Designing a minibinder against the Arabidopsis Costars family protein At4g33640

Target sequence: MNVDEEIQKLEEEIHRLGSRQTDGSYKVTFGVLFNDDRCANIFEALVGTLRAAKKRKIVAFEGELLLQGVHDKVEITLRPTPPPPQAAAATAASS

Starting binder sequence: SSLYEAVKRYLDYVRERFKYRIYELPRRYRNDLLAIYEVFEEGSLSEKELREIRRRVDEILKEFQ

The predicted pose of the binder on its target:
Amino acid sequence: MNVDEEIQKLEEEIHRLGSRQTDGSYKVTFGVLFNDDRCANIFEALVGTLRAAKKRKIVAFEGELLLQGVHDKVEITLRPTPPPPQAAAATAASS
Amino acid sequence: SSLYEAVKRYLDYVRERFKYRIYELPRRYRNDLLAIYEVFEEGSLSEKELREIRRRVDEILKEFQ
């Protein structure tokens, strides 16, 4: 799986596991991502995927180092993206 | 800094010790070491982060003597 596919999967998993914020971003802790069974099967090197996404400004988190256990509470913020057509139910409800 | 250089020498030793054996480690430890190697090469670590690296590597070595 290439880096672009990994980041796309990362976005999907953060949407599933995280909490939507008022500005449309999503937040999830590193520990929740790392310990999730689906994420464990998708991401062989989760921290590498997170760092690649951070360099592309798709996610944000404090610090450079994410160690399991030590940094479980570090929040990963997924920046707002345009909603997919099916996730645009709020727009349809407004019309 | 002398902490940075001490950790660097420690990590050089650890790389040699584990080599291909890194694949024998539990996922959590393997992921930690791979993350440490990548981040340390980039060189923008605080003193707190350097101490965490040393502590985590000590823990892994202790478990996998």

All structures and binding outcomes here are computational predictions, and none has been measured.

1. Problem: The starting binder is the baseline, the design to beat. On helix 2, its Arg27 rests on target Phe34 and Ala40 and its Asp32 on target Leu67, and they hydrogen-bond to the target backbone at Phe34 and Gln68, respectively. On helix 3, Glu49 bonds to the backbone of target Glu64, and Glu52 touches target Val70. How does Arg27→Val + Asp32→Glu + Glu49→Ile + Glu52→Met fare?

Solution: The mutant ranks far lower and is dropped. It cannot be placed reliably on the target. Disrupted hydrogen bonds may be responsible, but no single mutation can be blamed.

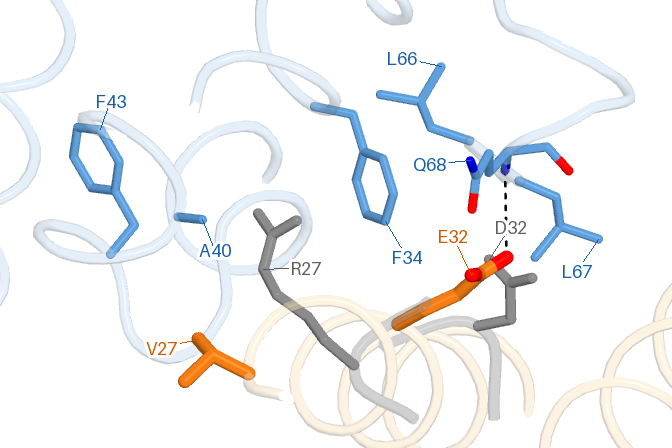
Binder Asp32→Glu + Arg27→Val near target Phe34, Ala40, Leu67 and Gln68, with old side chains gray, new ones orange and target residues blue. Throughout, dashed lines are the polar contacts of just the one model drawn; the text goes by what most predictions agree on, which may be fewer bonds.

2. Problem: Binder Arg28, on helix 2, lies against target Phe34 and Gln68. What does the charge reversal Arg28→Glu do?

Solution: The predicted effect is about neutral, so the baseline stays. Glu28 touches the same residues, suggesting that charge matters little here. Binder Glu49 loses its bond to the target backbone without evident cost.

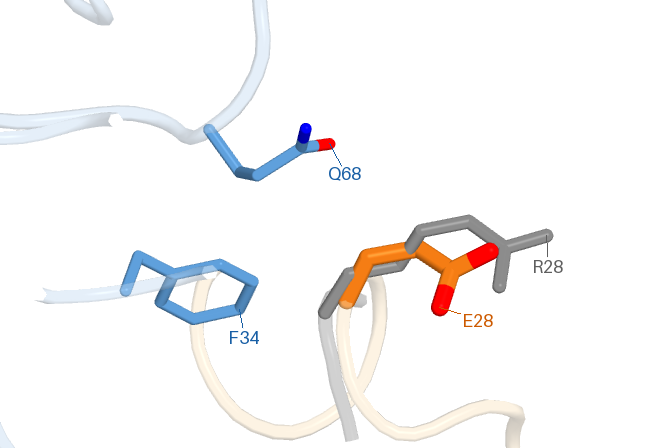
Binder Arg28→Glu beside target Phe34 and Gln68.

3. Problem: Binder Gly43, in the loop between helices 2 and 3, has no lasting target contact. What follows from Gly43→Ala?

Solution: This mutant ranks higher and becomes the baseline. Ala43 meets target Glu64, and binder Arg56 gains a hydrogen bond to the backbone of target Gln68. The added methyl group probably supplies packing and may also stiffen the loop.

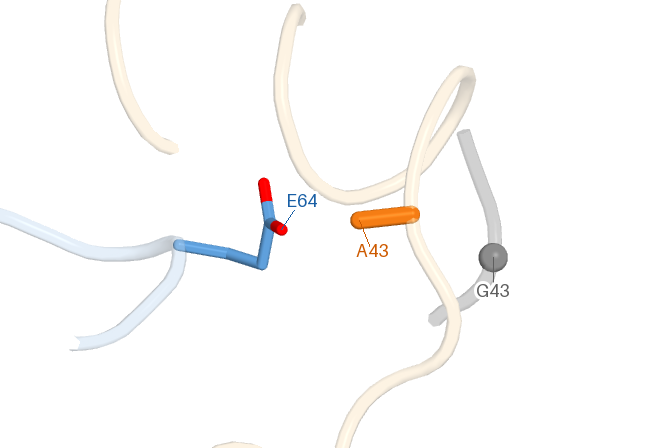
Binder Gly43→Ala beside target Glu64.

4. Problem: Binder Glu38, on helix 2, forms a salt bridge with target Arg51, and Ala43 touches target Glu64. Binder Glu49 and Glu52 only graze the target loop running from Glu64 to Val70. How does Glu38→Asp + Ala43→Lys + Glu49→Asn + Glu52→Lys compare?

Solution: The predicted effect is strongly negative, and the baseline stands. No dependable bound arrangement emerges. The shorter acid may reach Arg51 poorly, and added positive charge may suit this site badly, but these possibilities are not separated.

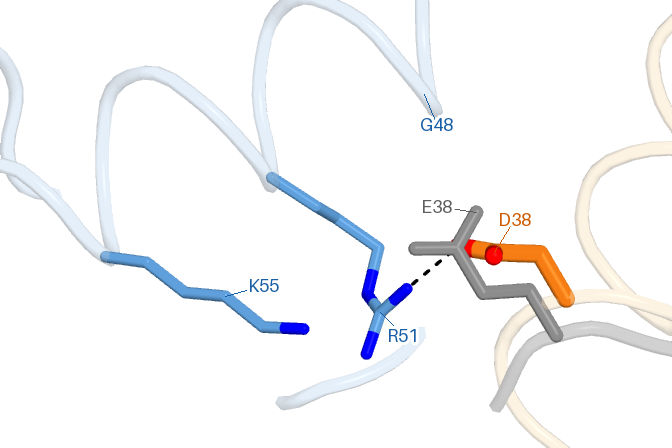
Binder Glu38→Asp near target Gly48, Arg51 and Lys55.

5. Problem: Binder Arg28 contacts target Phe34 and Gln68, while Val14 (helix 1), Ser44 (loop) and Asp58 (helix 3) have no regular target partner. What is the effect of Val14→Ala + Arg28→Glu + Ser44→Glu + Asp58→Glu?

Solution: The mutant ranks higher, and all four mutations carry forward. Glu28 keeps the old contacts and binder Glu44 brushes target Glu64, while Glu38 loses its packing on target Arg51 and Arg56 its backbone bond. These contacts do not explain the gain. Since Arg28→Glu alone is neutral, the other mutations or their combination probably contribute.

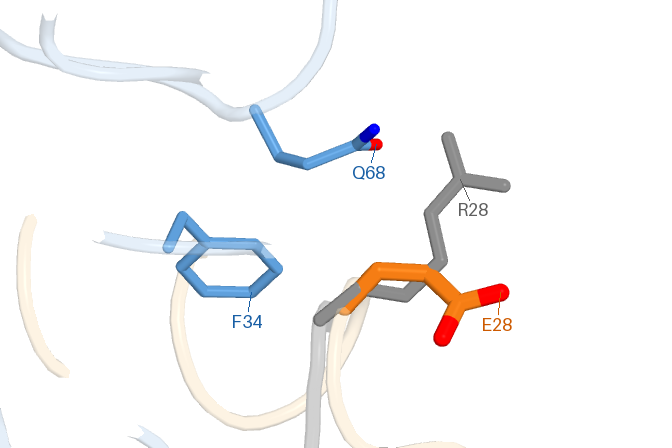
Binder Arg28→Glu with target Phe34 and Gln68.

6. Problem: Binder Asp32 and Glu49 hydrogen-bond to the target backbone at Gln68 and Glu64. On helix 3, Ile53 leans on target Leu65 and Glu52 skims the same loop. Where does Asp32→Gly + Glu49→His + Glu52→Asn + Ile53→Gly rank?

Solution: It ranks far lower and is discarded. Its position on the target is uncertain. Glycine removes side-chain contacts and tends to destabilize helices, so both the interface and the fold may suffer.

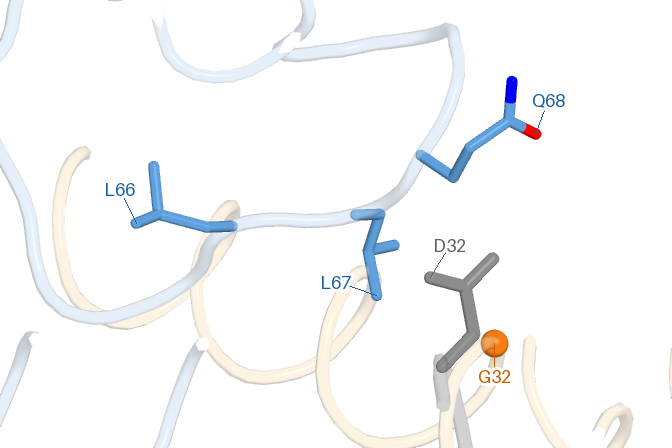
Binder Asp32→Gly, overlaid on the baseline's pose, near target Leu66, Leu67 and Gln68.

7. Problem: Binder Val57, on helix 3, makes no consistent target contact. Does Val57→Ala matter?

Solution: The ranking is about the same, and Val57 stays. Alanine makes no contact either, and the binder seems to tolerate the smaller side chain.

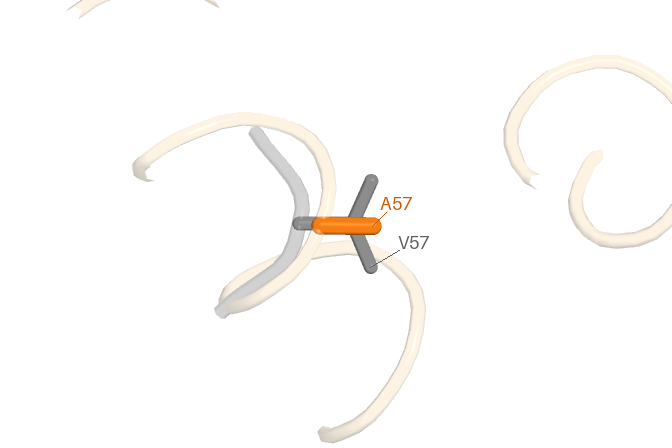
Binder Val57→Ala, with no target residue near enough to draw.

8. Problem: On helix 2, binder Asn31 sits against target Phe34, and Glu38 pairs with target Arg51. What does Asn31→Phe + Glu38→Gln do?

Solution: The predicted effect is negative, so neither is kept. Phe31 touches target Phe34 and Glu44, but neutral Gln38 only grazes target Gly48 and Arg51. The lost salt bridge is a plausible cause, though bulk at position 31 could also contribute.

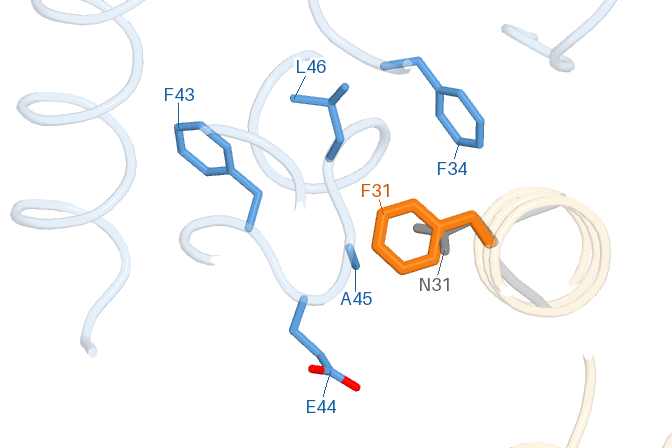
Binder Asn31→Phe near target Phe34, Glu44 and Leu46.

9. Problem: Binder Ile36, on helix 2, packs against target Leu67, while Glu52 lightly touches target Leu65, Leu67 and Val70. How does Ile36→Asp + Glu52→Leu fare?

Solution: Ranking far lower, it leaves the baseline in place. The prediction settles on no clear complex. Burying a charged aspartate against leucine is likely costly, although that mutation is not tested alone.

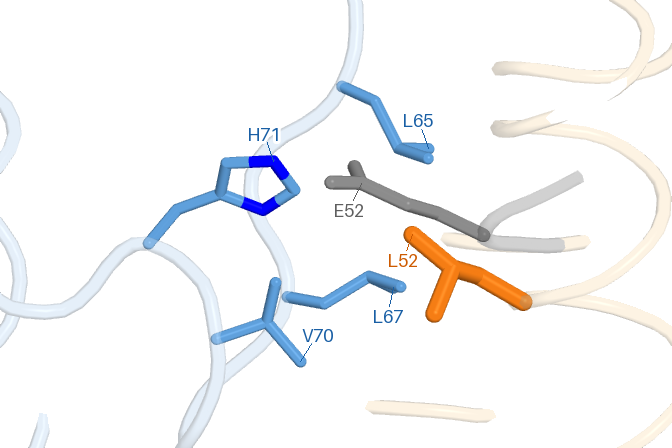
Binder Glu52→Leu near target Leu65, Leu67, Val70 and His71.

10. Problem: Binder Asn31 and Ile36 touch target Phe34 and Leu67, respectively. Binder Glu42, on helix 2, forms salt bridges with target Arg51 and Lys55, and Glu49 engages target Glu64 and Leu65. What comes of Asn31→Arg + Ile36→Val + Glu42→Arg + Glu49→Val?

Solution: A large negative predicted effect rules this mutant out. There is no trustworthy pose to inspect. Arg42 would face two positive side chains, making repulsion one possible cause among several.

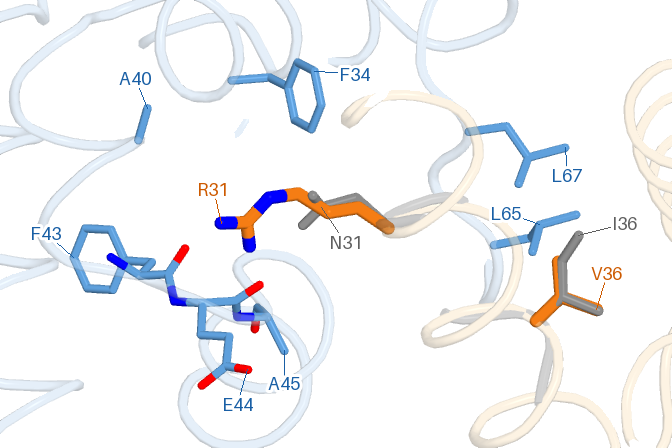
Binder Asn31→Arg + Ile36→Val, overlaid on the baseline's pose, near target Phe34, Glu44, Leu65 and Leu67.

11. Problem: Binder Arg55, on helix 3, just reaches target Val70. How does Arg55→Asn compare?

Solution: It ranks about level with the baseline and is not adopted. Asn55 lacks even that faint contact, which apparently contributes little.

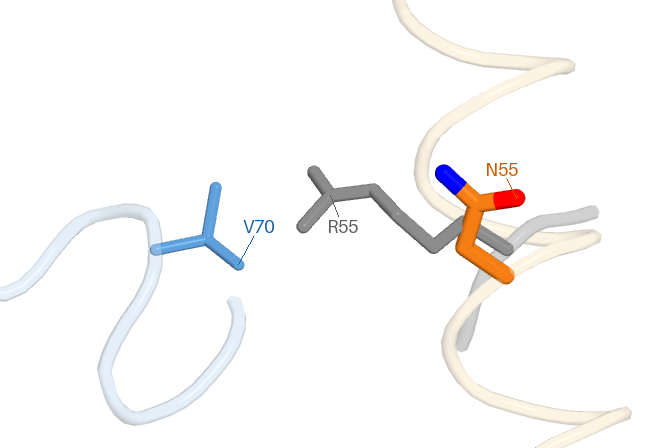
Binder Arg55→Asn near target Val70.

12. Problem: Binder Glu24, in the loop before helix 2, has no stable target contact, while Asn31 touches target Phe34. What does Glu24→Ser + Asn31→Ser do?

Solution: The predicted effect is positive, and both serines join the baseline. Ser31 still touches Phe34 and Ser24 gains no partner, so the contacts offer no explanation. A small residue may suit position 31, consistent with the phenylalanine and arginine mutants, but it is never changed alone.

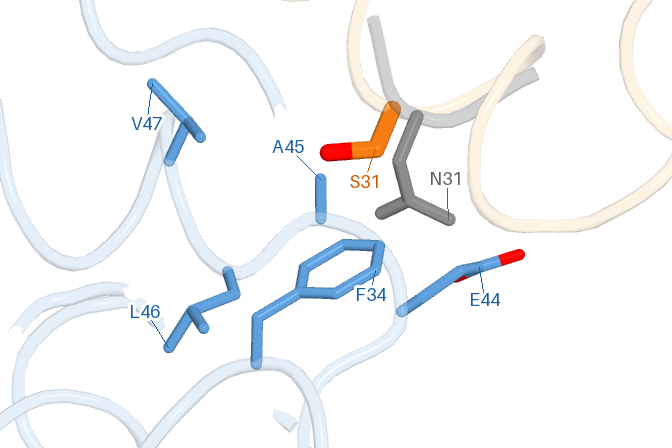
Binder Asn31→Ser near target Phe34, Glu44 and Val47.

13. Problem: Binder Ile53 rests on target Leu65. Tyr10, Tyr37 and Glu63, on binder helices 1, 2 and 3, lack persistent target contacts. Where does Tyr10→Leu + Tyr37→Phe + Ile53→Met + Glu63→Arg rank?

Solution: It ranks higher and is the new baseline. Met53 keeps the Leu65 contact, the other three gain none, and binder Tyr23 loses contact with target Glu44. Flexible methionine may fit the leucine better, or the other mutations may help the fold.

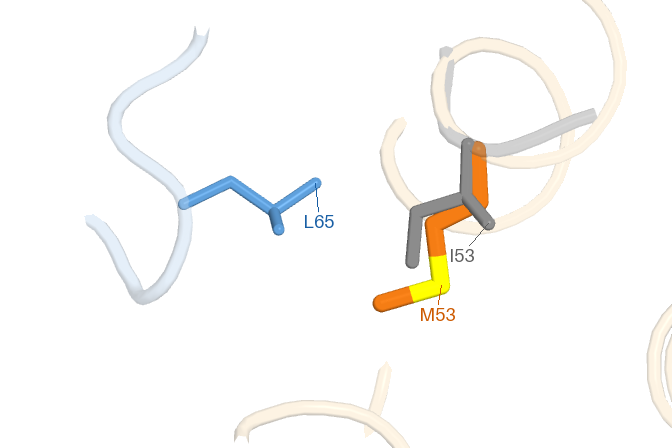
Binder Ile53→Met beside target Leu65.

14. Problem: Binder Glu42 pairs with target Arg51 and Lys55, and binder Glu44 brushes target Glu64. What is the effect of Glu42→Asp + Glu44→Asn?

Solution: The ranking hardly moves, and the baseline is retained. Asp42 preserves both salt bridges, and Asn44 remains marginal. Charge seems to matter more than length at position 42.

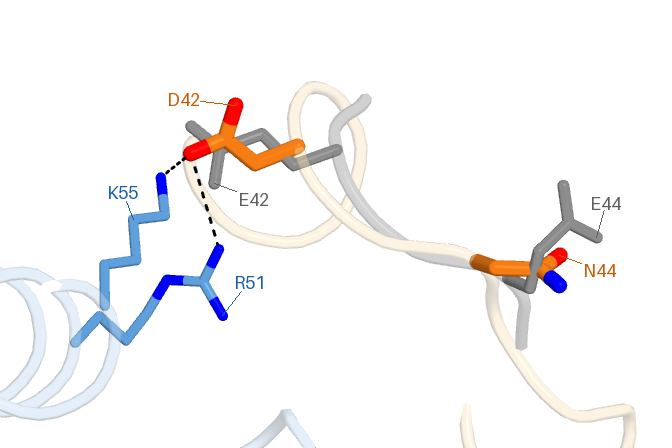
Binder Glu42→Asp + Glu44→Asn with target Arg51 and Lys55.

15. Problem: Binder Glu49 hydrogen-bonds to the backbone of target Glu64. What happens with Glu49→Arg?

Solution: The mutant ranks far lower, so Glu49 stays. Arg49 forms a salt bridge with Glu64 and touches target Leu65, but the backbone bond is gone. Mutant 2 loses that bond harmlessly, so arginine's bulk or positive charge probably matters too. A new salt bridge does not guarantee better predicted binding.

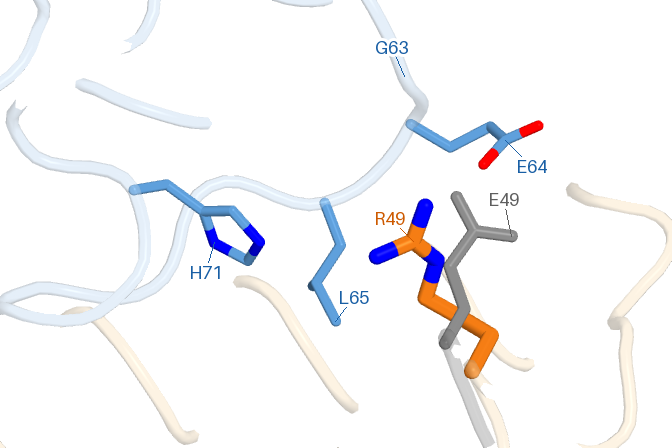
Binder Glu49→Arg near target Gly63, Glu64, Leu65 and His71.

16. Problem: Binder Val39, on helix 2, sits among target Arg51, Glu64 and Leu65. How does Val39→Trp fare?

Solution: The predicted effect is strongly negative, and valine is kept. Trp39 touches the same residues, and binder Glu38 gains packing on Arg51, but Glu49 loses its backbone bond. The large ring probably crowds a space suited to valine.

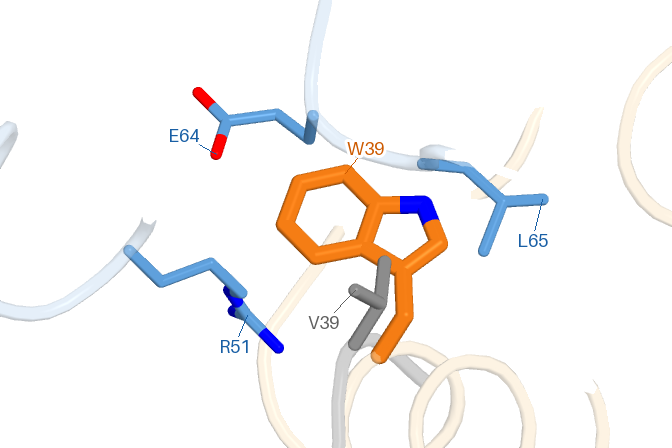
Binder Val39→Trp among target Arg51, Glu64 and Leu65.

17. Problem: Binder Ala35, on helix 2, contacts target Val47. What does Ala35→Phe do?

Solution: This mutant ranks lower and is set aside. Phe35 reaches target Val47, Arg51, Leu65, Leu66 and Leu67. However, binder Val39 loses target Glu64 and Leu65, and binder Glu42 loses its salt bridge to target Lys55. The ring seems to gain its contacts by wedging its neighbors away.

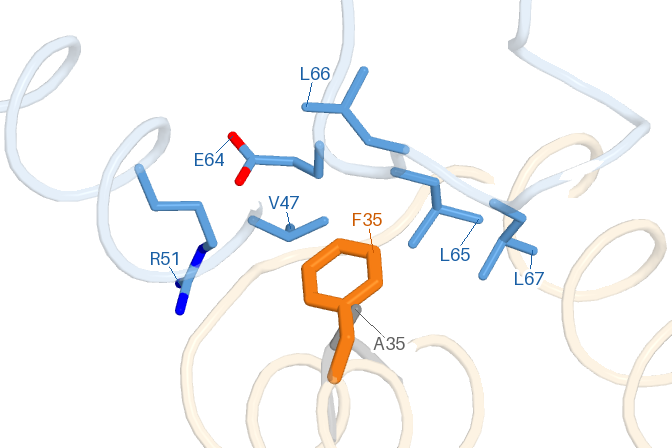
Binder Ala35→Phe near target Val47, Arg51, Leu65, Leu66 and Leu67.

18. Problem: Binder Leu45, in the loop before helix 3, has no sustained target contact. How does Leu45→Ala compare?

Solution: It ranks higher and is adopted. Ala45 gains no contact itself, but binder Glu49 now packs against target Glu64 and adds a hydrogen bond to the backbone of target Leu65. The smaller residue may let the loop and helix 3 settle more favorably.

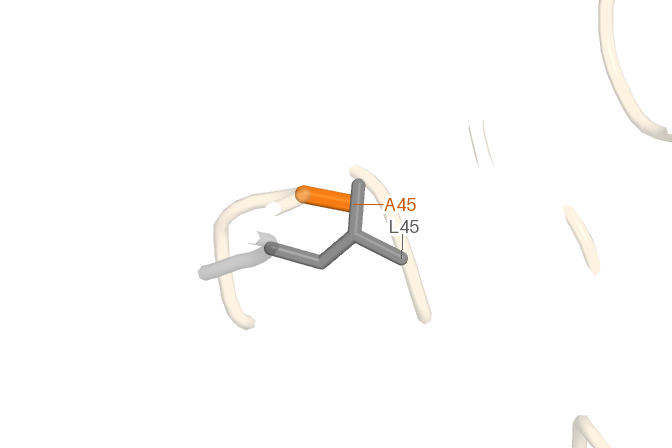
Binder Leu45→Ala, with no target residue within drawing range.

Mutant 18 is the best design overall, ranking far higher than the start, with a confidently predicted interface. It carries Tyr10→Leu + Val14→Ala + Glu24→Ser + Arg28→Glu + Asn31→Ser + Tyr37→Phe + Gly43→Ala + Ser44→Glu + Leu45→Ala + Ile53→Met + Asp58→Glu + Glu63→Arg.

Final binder sequence: SSLYEAVKRLLDYARERFKYRIYSLPREYRSDLLAIFEVFEEAEASEKELREMRRRVEEILKRFQ

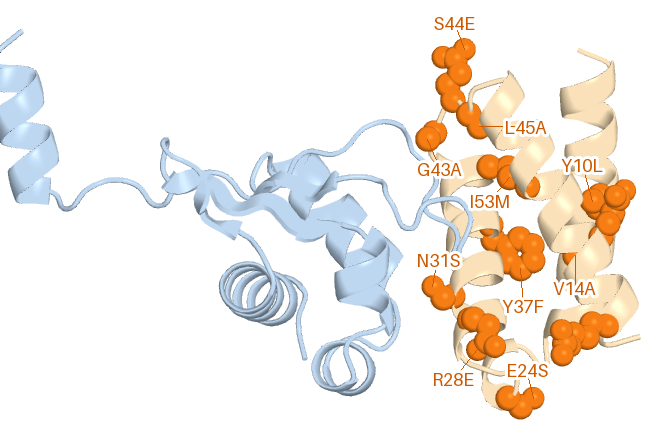
The final complex, with the target pale blue, the binder pale orange and side chains that differ from the start as orange spheres.

The predictions favor a binder whose helices 2 and 3 present a close-fitting nonpolar surface: small Ala35 on target Val47, compact Val39 and flexible Met53 on target Leu65, and Ile36, flanked by Arg56, on target Leu67. Beside it, they favor acids, with binder Glu38 facing target Arg51 and either glutamate or aspartate at 42 facing target Arg51 and Lys55.

The favored design also hydrogen-bonds to the target backbone, through binder Arg27 at Phe34, Asp32 at Gln68, and Glu49 at Glu64 and Leu65. Every mutant replacing one of these ranks far lower, though only Glu49 is tested alone. At the edge, binder Tyr23 meets target Glu44, while Ser31 and position 28, which accepts either charge, cover target Phe34. Alanine is favored at binder loop positions 43 and 45.

The predictions argue against large aromatics at binder positions 35 and 39 and arginine at 49. Less certainly, because the evidence comes from combined mutations, they disfavor charge at 36, loss of the acids at 38 and 42, bulk at 31, and glycine in the contacting helices.